User: What are we starting from?
The target is a DUF559 domain-containing protein from Nostocales: MYEWGGVYFRSKAEIKIAEELDNKGVLFFANSRGRIGRQGSPVSDASGWLTGRIEVDFLVFYRGKSMVLEVDGNHHQESLQIARDYVRDRVLLREGIPTARFAAKECFEQPENVVIEFLNMFLV
The binder is an 85-residue minibinder: MSEIIRRAAAKYDRALDQALENPSNADLILSAVLDFLDKLVEFQVRRILRESGDRRAARRLRRDARRFRRRMEREFRRAMREAAS

Predicted structure:
Amino acid sequence: MYEWGGVYFRSKAEIKIAEELDNKGVLFFANSRGRIGRQGSPVSDASGWLTGRIEVDFLVFYRGKSMVLEVDGNHHQESLQIARDYVRDRVLLREGIPTARFAAKECFEQPENVVIEFLNMFLV
Amino acid sequence: MSEIIRRAAAKYDRALDQALENPSNADLILSAVLDFLDKLVEFQVRRILRESGDRRAARRLRRDARRFRRRMEREFRRAMREAAS
């Protein structure tokens, strides 16, 4: 675990992204936990019914829109992890919150490029 | 302690601006900023207890944070109601 700004991160790649978002003055919340959909009930899929809680690497607000940036550390080789990631992405998308996923290596080596690409998606 | 409140207040101000720009984000933004405050408080409480064992200072921080949290939430909701009228 790595500490930055009073928040713990699982990787240095995530810290690189946090620093870039902060440098650009973009409103973001790292490791954000929230309930998506209404009070967690009939917006139903497995993750919405089971917990009512979803945690994301970066919840970013820019130009009146919201989007999630996820830093992926590995291939999606495990079936259960892949399924949970896809369910989470669909739940968020149903609520109007798309997810952009970036490889951890890319985030660590070229964090400014990642953030620029990510923020440009808000302009589409 | 004062620094934690200052950092949360700065993020809150930007959060309010974004919520006013798109009110459909208001509930999500408020949830995110309150979660951020909770994390900062817990981080600092852990640091106080680890470095000094000063339970009184930790209790004061939690108390001050709860008051700030309630005020932030009330002010945010008031601002959103006023913008909707």

Model: Two binder helices lie across the target's strands and loops. On the first, K11 and Q18 rest against target L27. On the second, L28 meets target I36, L59, F61 and I97, A32 and F36 cover target F29, and F43 reaches target E3, G6 and Y8. All structures and binding outcomes here are computed, not measured.

User: I only want variants that improve binding. Does A15F with N25L and A32K qualify?

Model: It doesn't; predicted binding falls sharply, and no reliable pose emerges. Originally, binder A15 grazes target L27, N25 hydrogen-bonds to target G64's backbone, and A32 sits against target F29. Crowding, a lost bond or a buried charge could each be responsible.

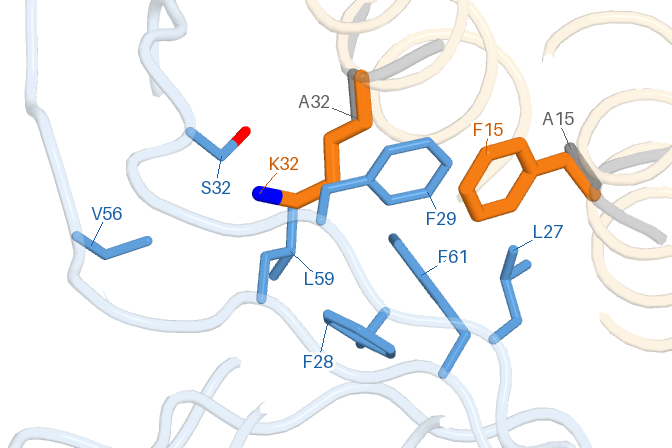
A32K and A15F laid onto the earlier pose near target L27, F29 and F61, with old side chains gray, new ones orange and target residues blue. Throughout, dashed lines are the polar contacts of just the one model drawn; the discussion ignores those that don't recur across predictions.

User: What does R46K do to binding?

Model: Neutral, by prediction. On the second helix, R46 only brushes target Y8 and lysine makes no lasting contact, so little seems at stake.

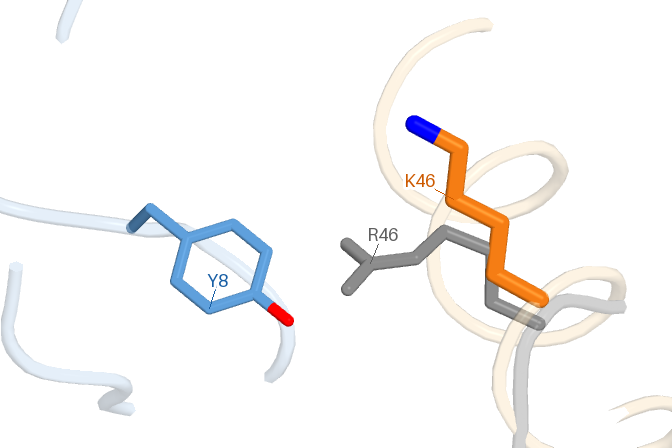
R46K beside target Y8.

User: Would I29Q compromise the binder's hold?

Model: Yes, severely, in the prediction. Binder I29 packs against target F61, while the glutamine variant finds no dependable pose. A polar amide probably suits that aromatic surface poorly.

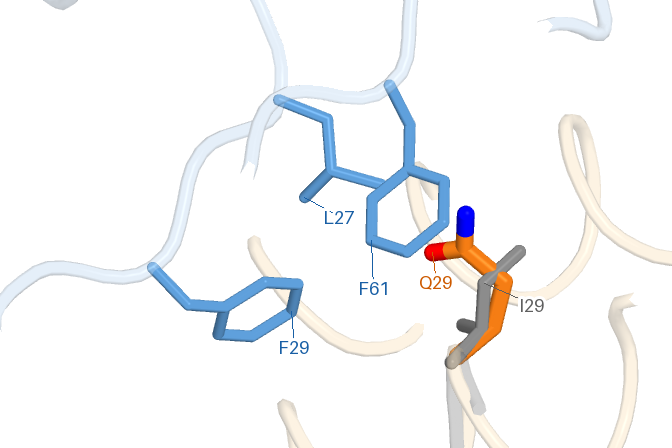
I29Q laid onto the earlier pose near target L27, F29 and F61.

User: If built, would A15G beat the incumbent, our best design so far?

Model: Yes, it is predicted to, and it becomes the incumbent. Either residue at this first-helix position just skims target L27. Binder R14 gains packing on L27, while binder E21 leaves target R63 and G64. Losing the methyl may let the helix settle differently, though the contacts don't establish why it helps.

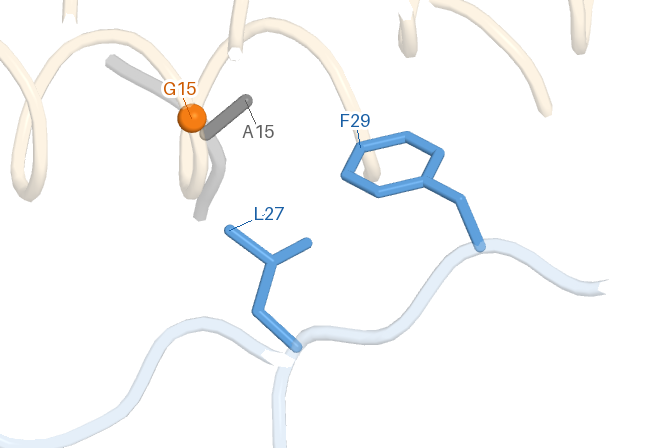
A15G near target L27 and F29.

User: Should N25G with L28H and L40M be avoided?

Model: Yes, predicted binding drops steeply. Binder G25 gives up target F61 and G64. H28 keeps target F61 and I97 but trades W49 and L59 for E95, and position 40 stays marginal. A more polar residue in a greasy pocket may hurt, but no swap is isolated.

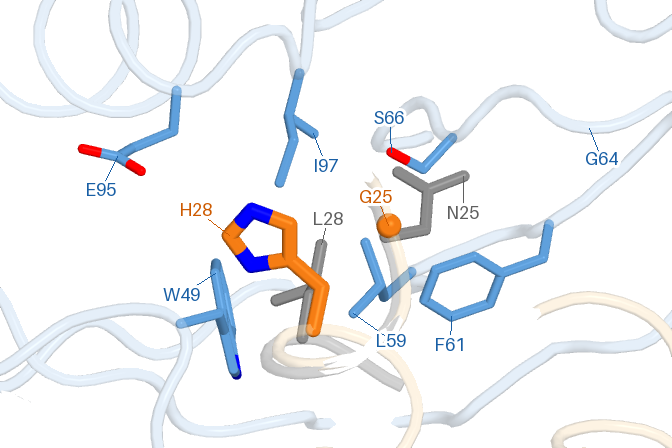
L28H and N25G near target L59, F61, G64 and I97.

User: Would D27E bind weaker or stronger?

Model: Neither; the predictions are roughly equal. Binder D27, on the second helix, scarcely reaches target R38, and the longer acid forms no stable contact.

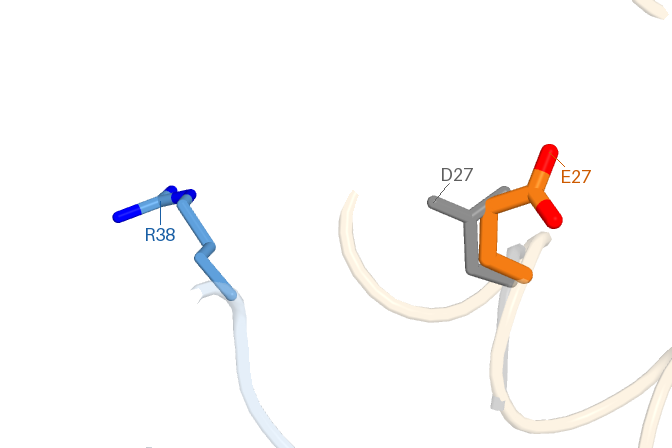
D27E near target R38.

User: Does K39Q qualify as an improvement?

Model: It does; predicted binding rises, and it joins A15G in the incumbent. Binder K39 hydrogen-bonds to target N31's backbone. Glutamine bonds to the backbone of both A30 and N31 and packs on target V7. An amide can donate and accept hydrogen bonds, which plausibly suits this exposed backbone.

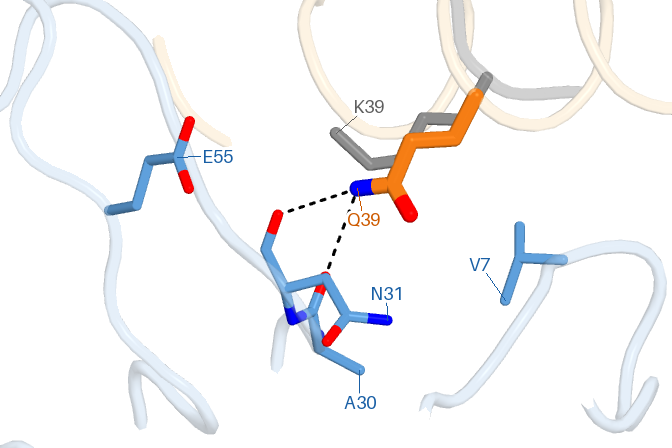
K39Q beside target V7, A30 and N31.

User: What's the effect of R14N with N25T and R46L?

Model: Negative, as modelled. Binder positions 14 and 25 keep their packing but lose backbone bonds to target G25 and G64, respectively. Position 46 loses target Y8, which it packs against in the incumbent. The shorter side chains may lack reach, but the blame can't be divided.

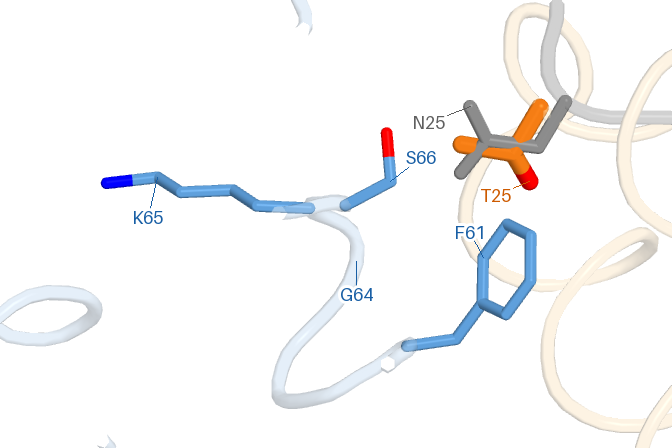
N25T near target F61 and G64.

User: Would L28T with Q39V and F43K loosen the hold?

Model: Yes, that is the prediction. Binder T28 loses target L59 and I97, and V39 cannot make glutamine's side-chain hydrogen bonds. K43 gains a salt bridge to target E3, which apparently doesn't rescue the combination.

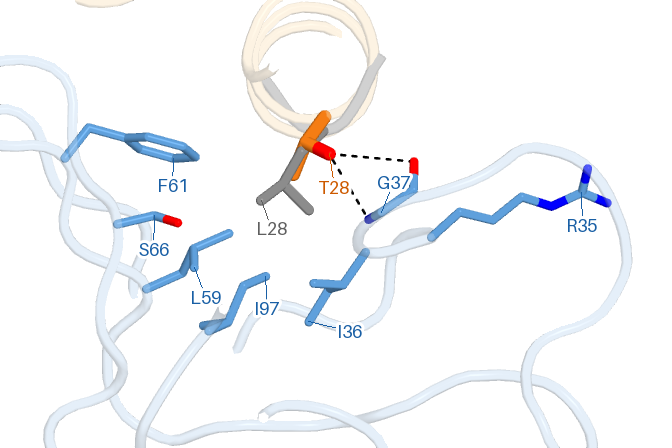
L28T among target I36, L59, F61 and I97.

User: Would N22L beat the incumbent?

Model: No, it is expected to fall short. Both residues touch target G64 from the loop between the binder's helices, but binder N25 loses its bond to G64. Asparagine may help shape that turn.

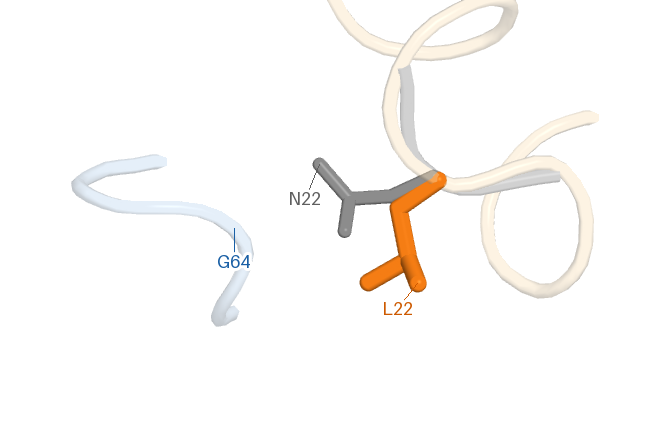
N22L beside target G64.

User: Is L28F one to avoid?

Model: Yes, modelled binding drops a long way. The ring reaches target G34 and L92 but leaves F61, and binder R7, R14 and Q18 lose contacts along the first helix. The extra bulk seems to push the binder out of position.

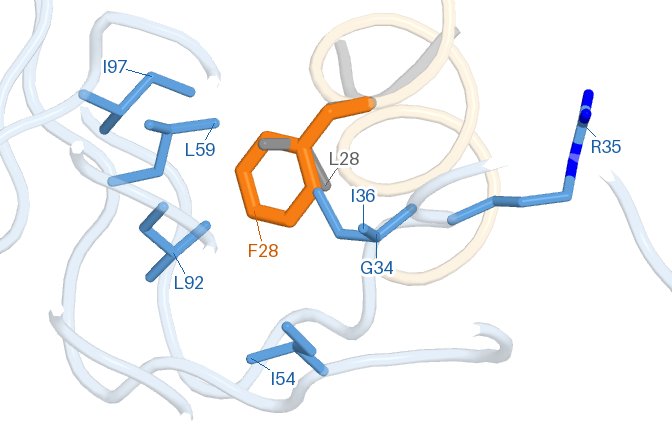
L28F with the old binder laid onto the new pose, near target I36, L59, L92 and I97.

User: Is R7K with R14Y and I29M weaker or stronger?

Model: Weaker, by prediction. Binder K7 loses arginine's bond to target G5's backbone, Y14 preserves the contacts with target G25 and L27, and M29 adds target L27 and F29 to F61. Touching more residues guarantees nothing, though no single swap can be blamed.

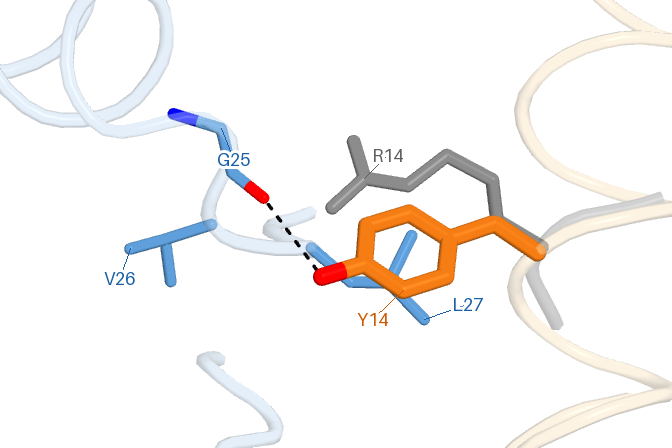
R14Y beside target G25, V26 and L27.

User: Does N25Q with S31Q and F43Y make the cut?

Model: It does; predicted binding improves, and all three enter the incumbent. Binder Q25 retains target F61 and G64, Q31 keeps the backbone bond to target R35 while adding packing on G34, and Y43 still covers target E3, G6 and Y8. Slightly larger side chains may fill the interface better, but the credit belongs to the set.

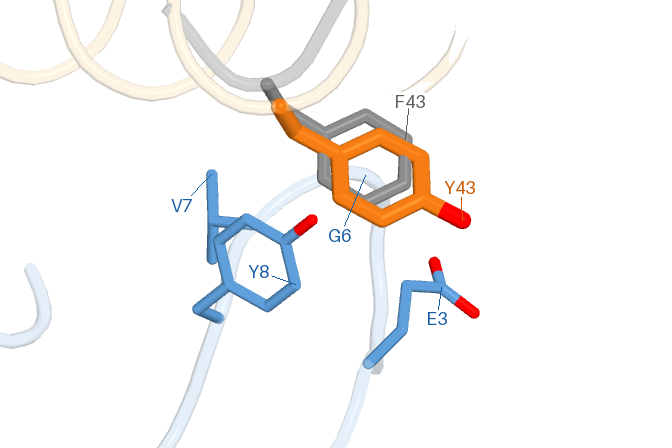
F43Y against target E3, G6 and Y8.

User: How does Q39Y affect binding?

Model: Negative, and strongly so in the model. Tyrosine keeps target V7 but exchanges the backbone bonds to A30 and N31 for one to Y8. Binder R14, Q25 and L28 also lose contacts, suggesting that the ring shifts the whole binder.

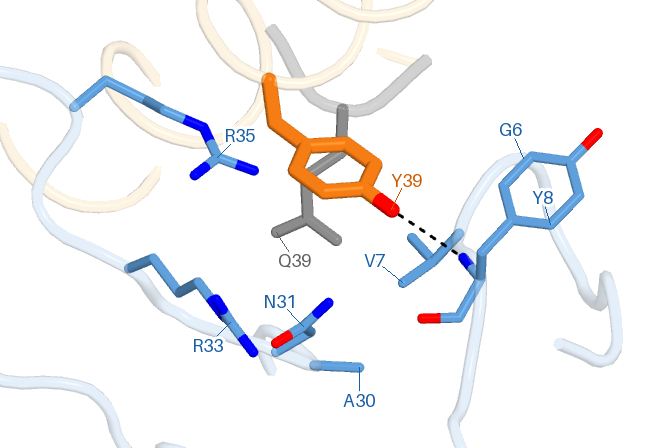
Q39Y near target V7, Y8, A30 and N31.

User: Would L40Q compromise the hold?

Model: Yes, the predicted hold weakens. Binder L40 packs on target G6 and V7. Glutamine gains a backbone bond to target G5, but it loses V7, as do binder F36 and Q39. Nonpolar packing appears more valuable here than that bond.

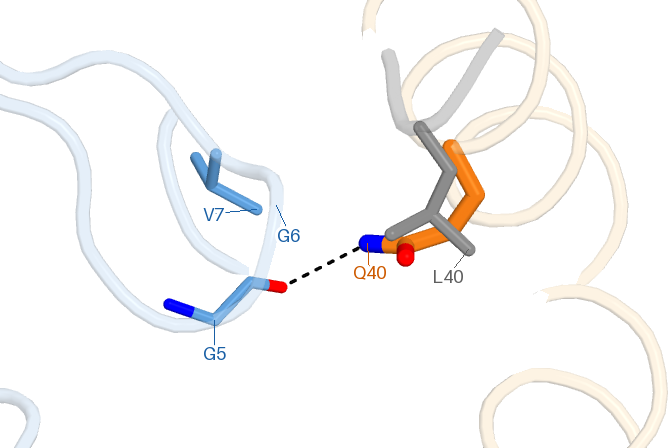
L40Q beside target G5, G6 and V7.

User: If built, would Y43R outdo the incumbent?

Model: No, it is predicted to trail. Arginine touches the same target residues and adds a salt bridge to E3, while binder L40 loses target V7. A flat ring probably fits over target G6 and Y8 better than a flexible, charged chain.

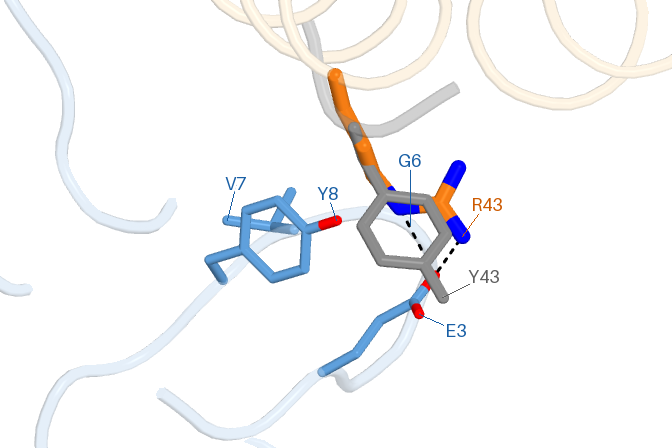
Y43R against target E3, G6 and Y8.

User: Should Q25T be avoided?

Model: Not necessarily; it is predicted to be neutral, so the incumbent stays. Threonine keeps target F61 but loses the G64 backbone bond. Binder N22 picks up a bond there, perhaps compensating.

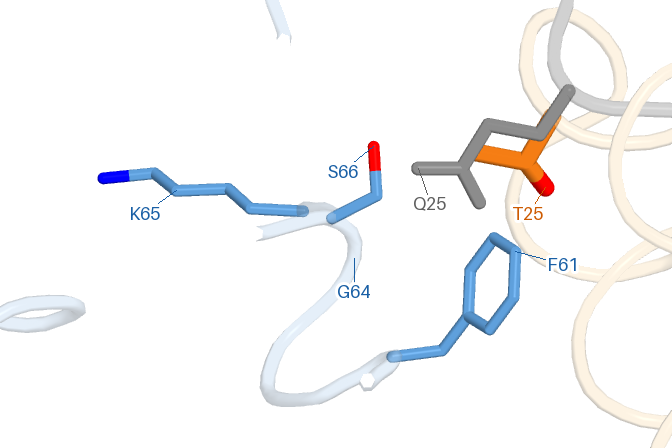
Q25T near target F61 and G64.

User: Which design comes out best?

Model: The one carrying A15G, N25Q, S31Q, K39Q and F43Y, predicted to bind far better than the start, with a confidently modelled interface: MSEIIRRAAAKYDRGLDQALENPSQADLILQAVLDFLDQLVEYQVRRILRESGDRRAARRLRRDARRFRRRMEREFRRAMREAAS

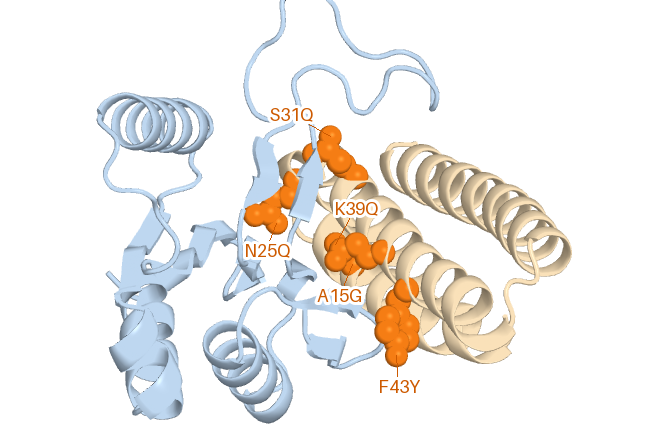
The final complex, with the target pale blue, the binder pale orange and the changed side chains as orange spheres.

User: So what does this target want from a binder?

Model: The predictions favor a nonpolar center: binder L28 and I29 on the target's L59 and F61 patch, and small A32 with V33 on target F29. Glycine is preferred over alanine at binder position 15. Farther along, they favor leucine at 40 against target G6 and V7, and an aromatic ring at 43 over target Y8.

Around that core, they favor polar side chains that reach target backbone, especially Q39 at target A30 and N31. Binder K11, R14, Q31 and D35 make similar bonds, though their individual value is untested. Position 25 accepts glutamine or threonine, and conservative swaps at 27 and 46 matter little.

They argue against bulky rings at binder positions 28 and 39, glutamine at 29 or 40, leucine at 22, and trading the ring at 43 for a salt bridge.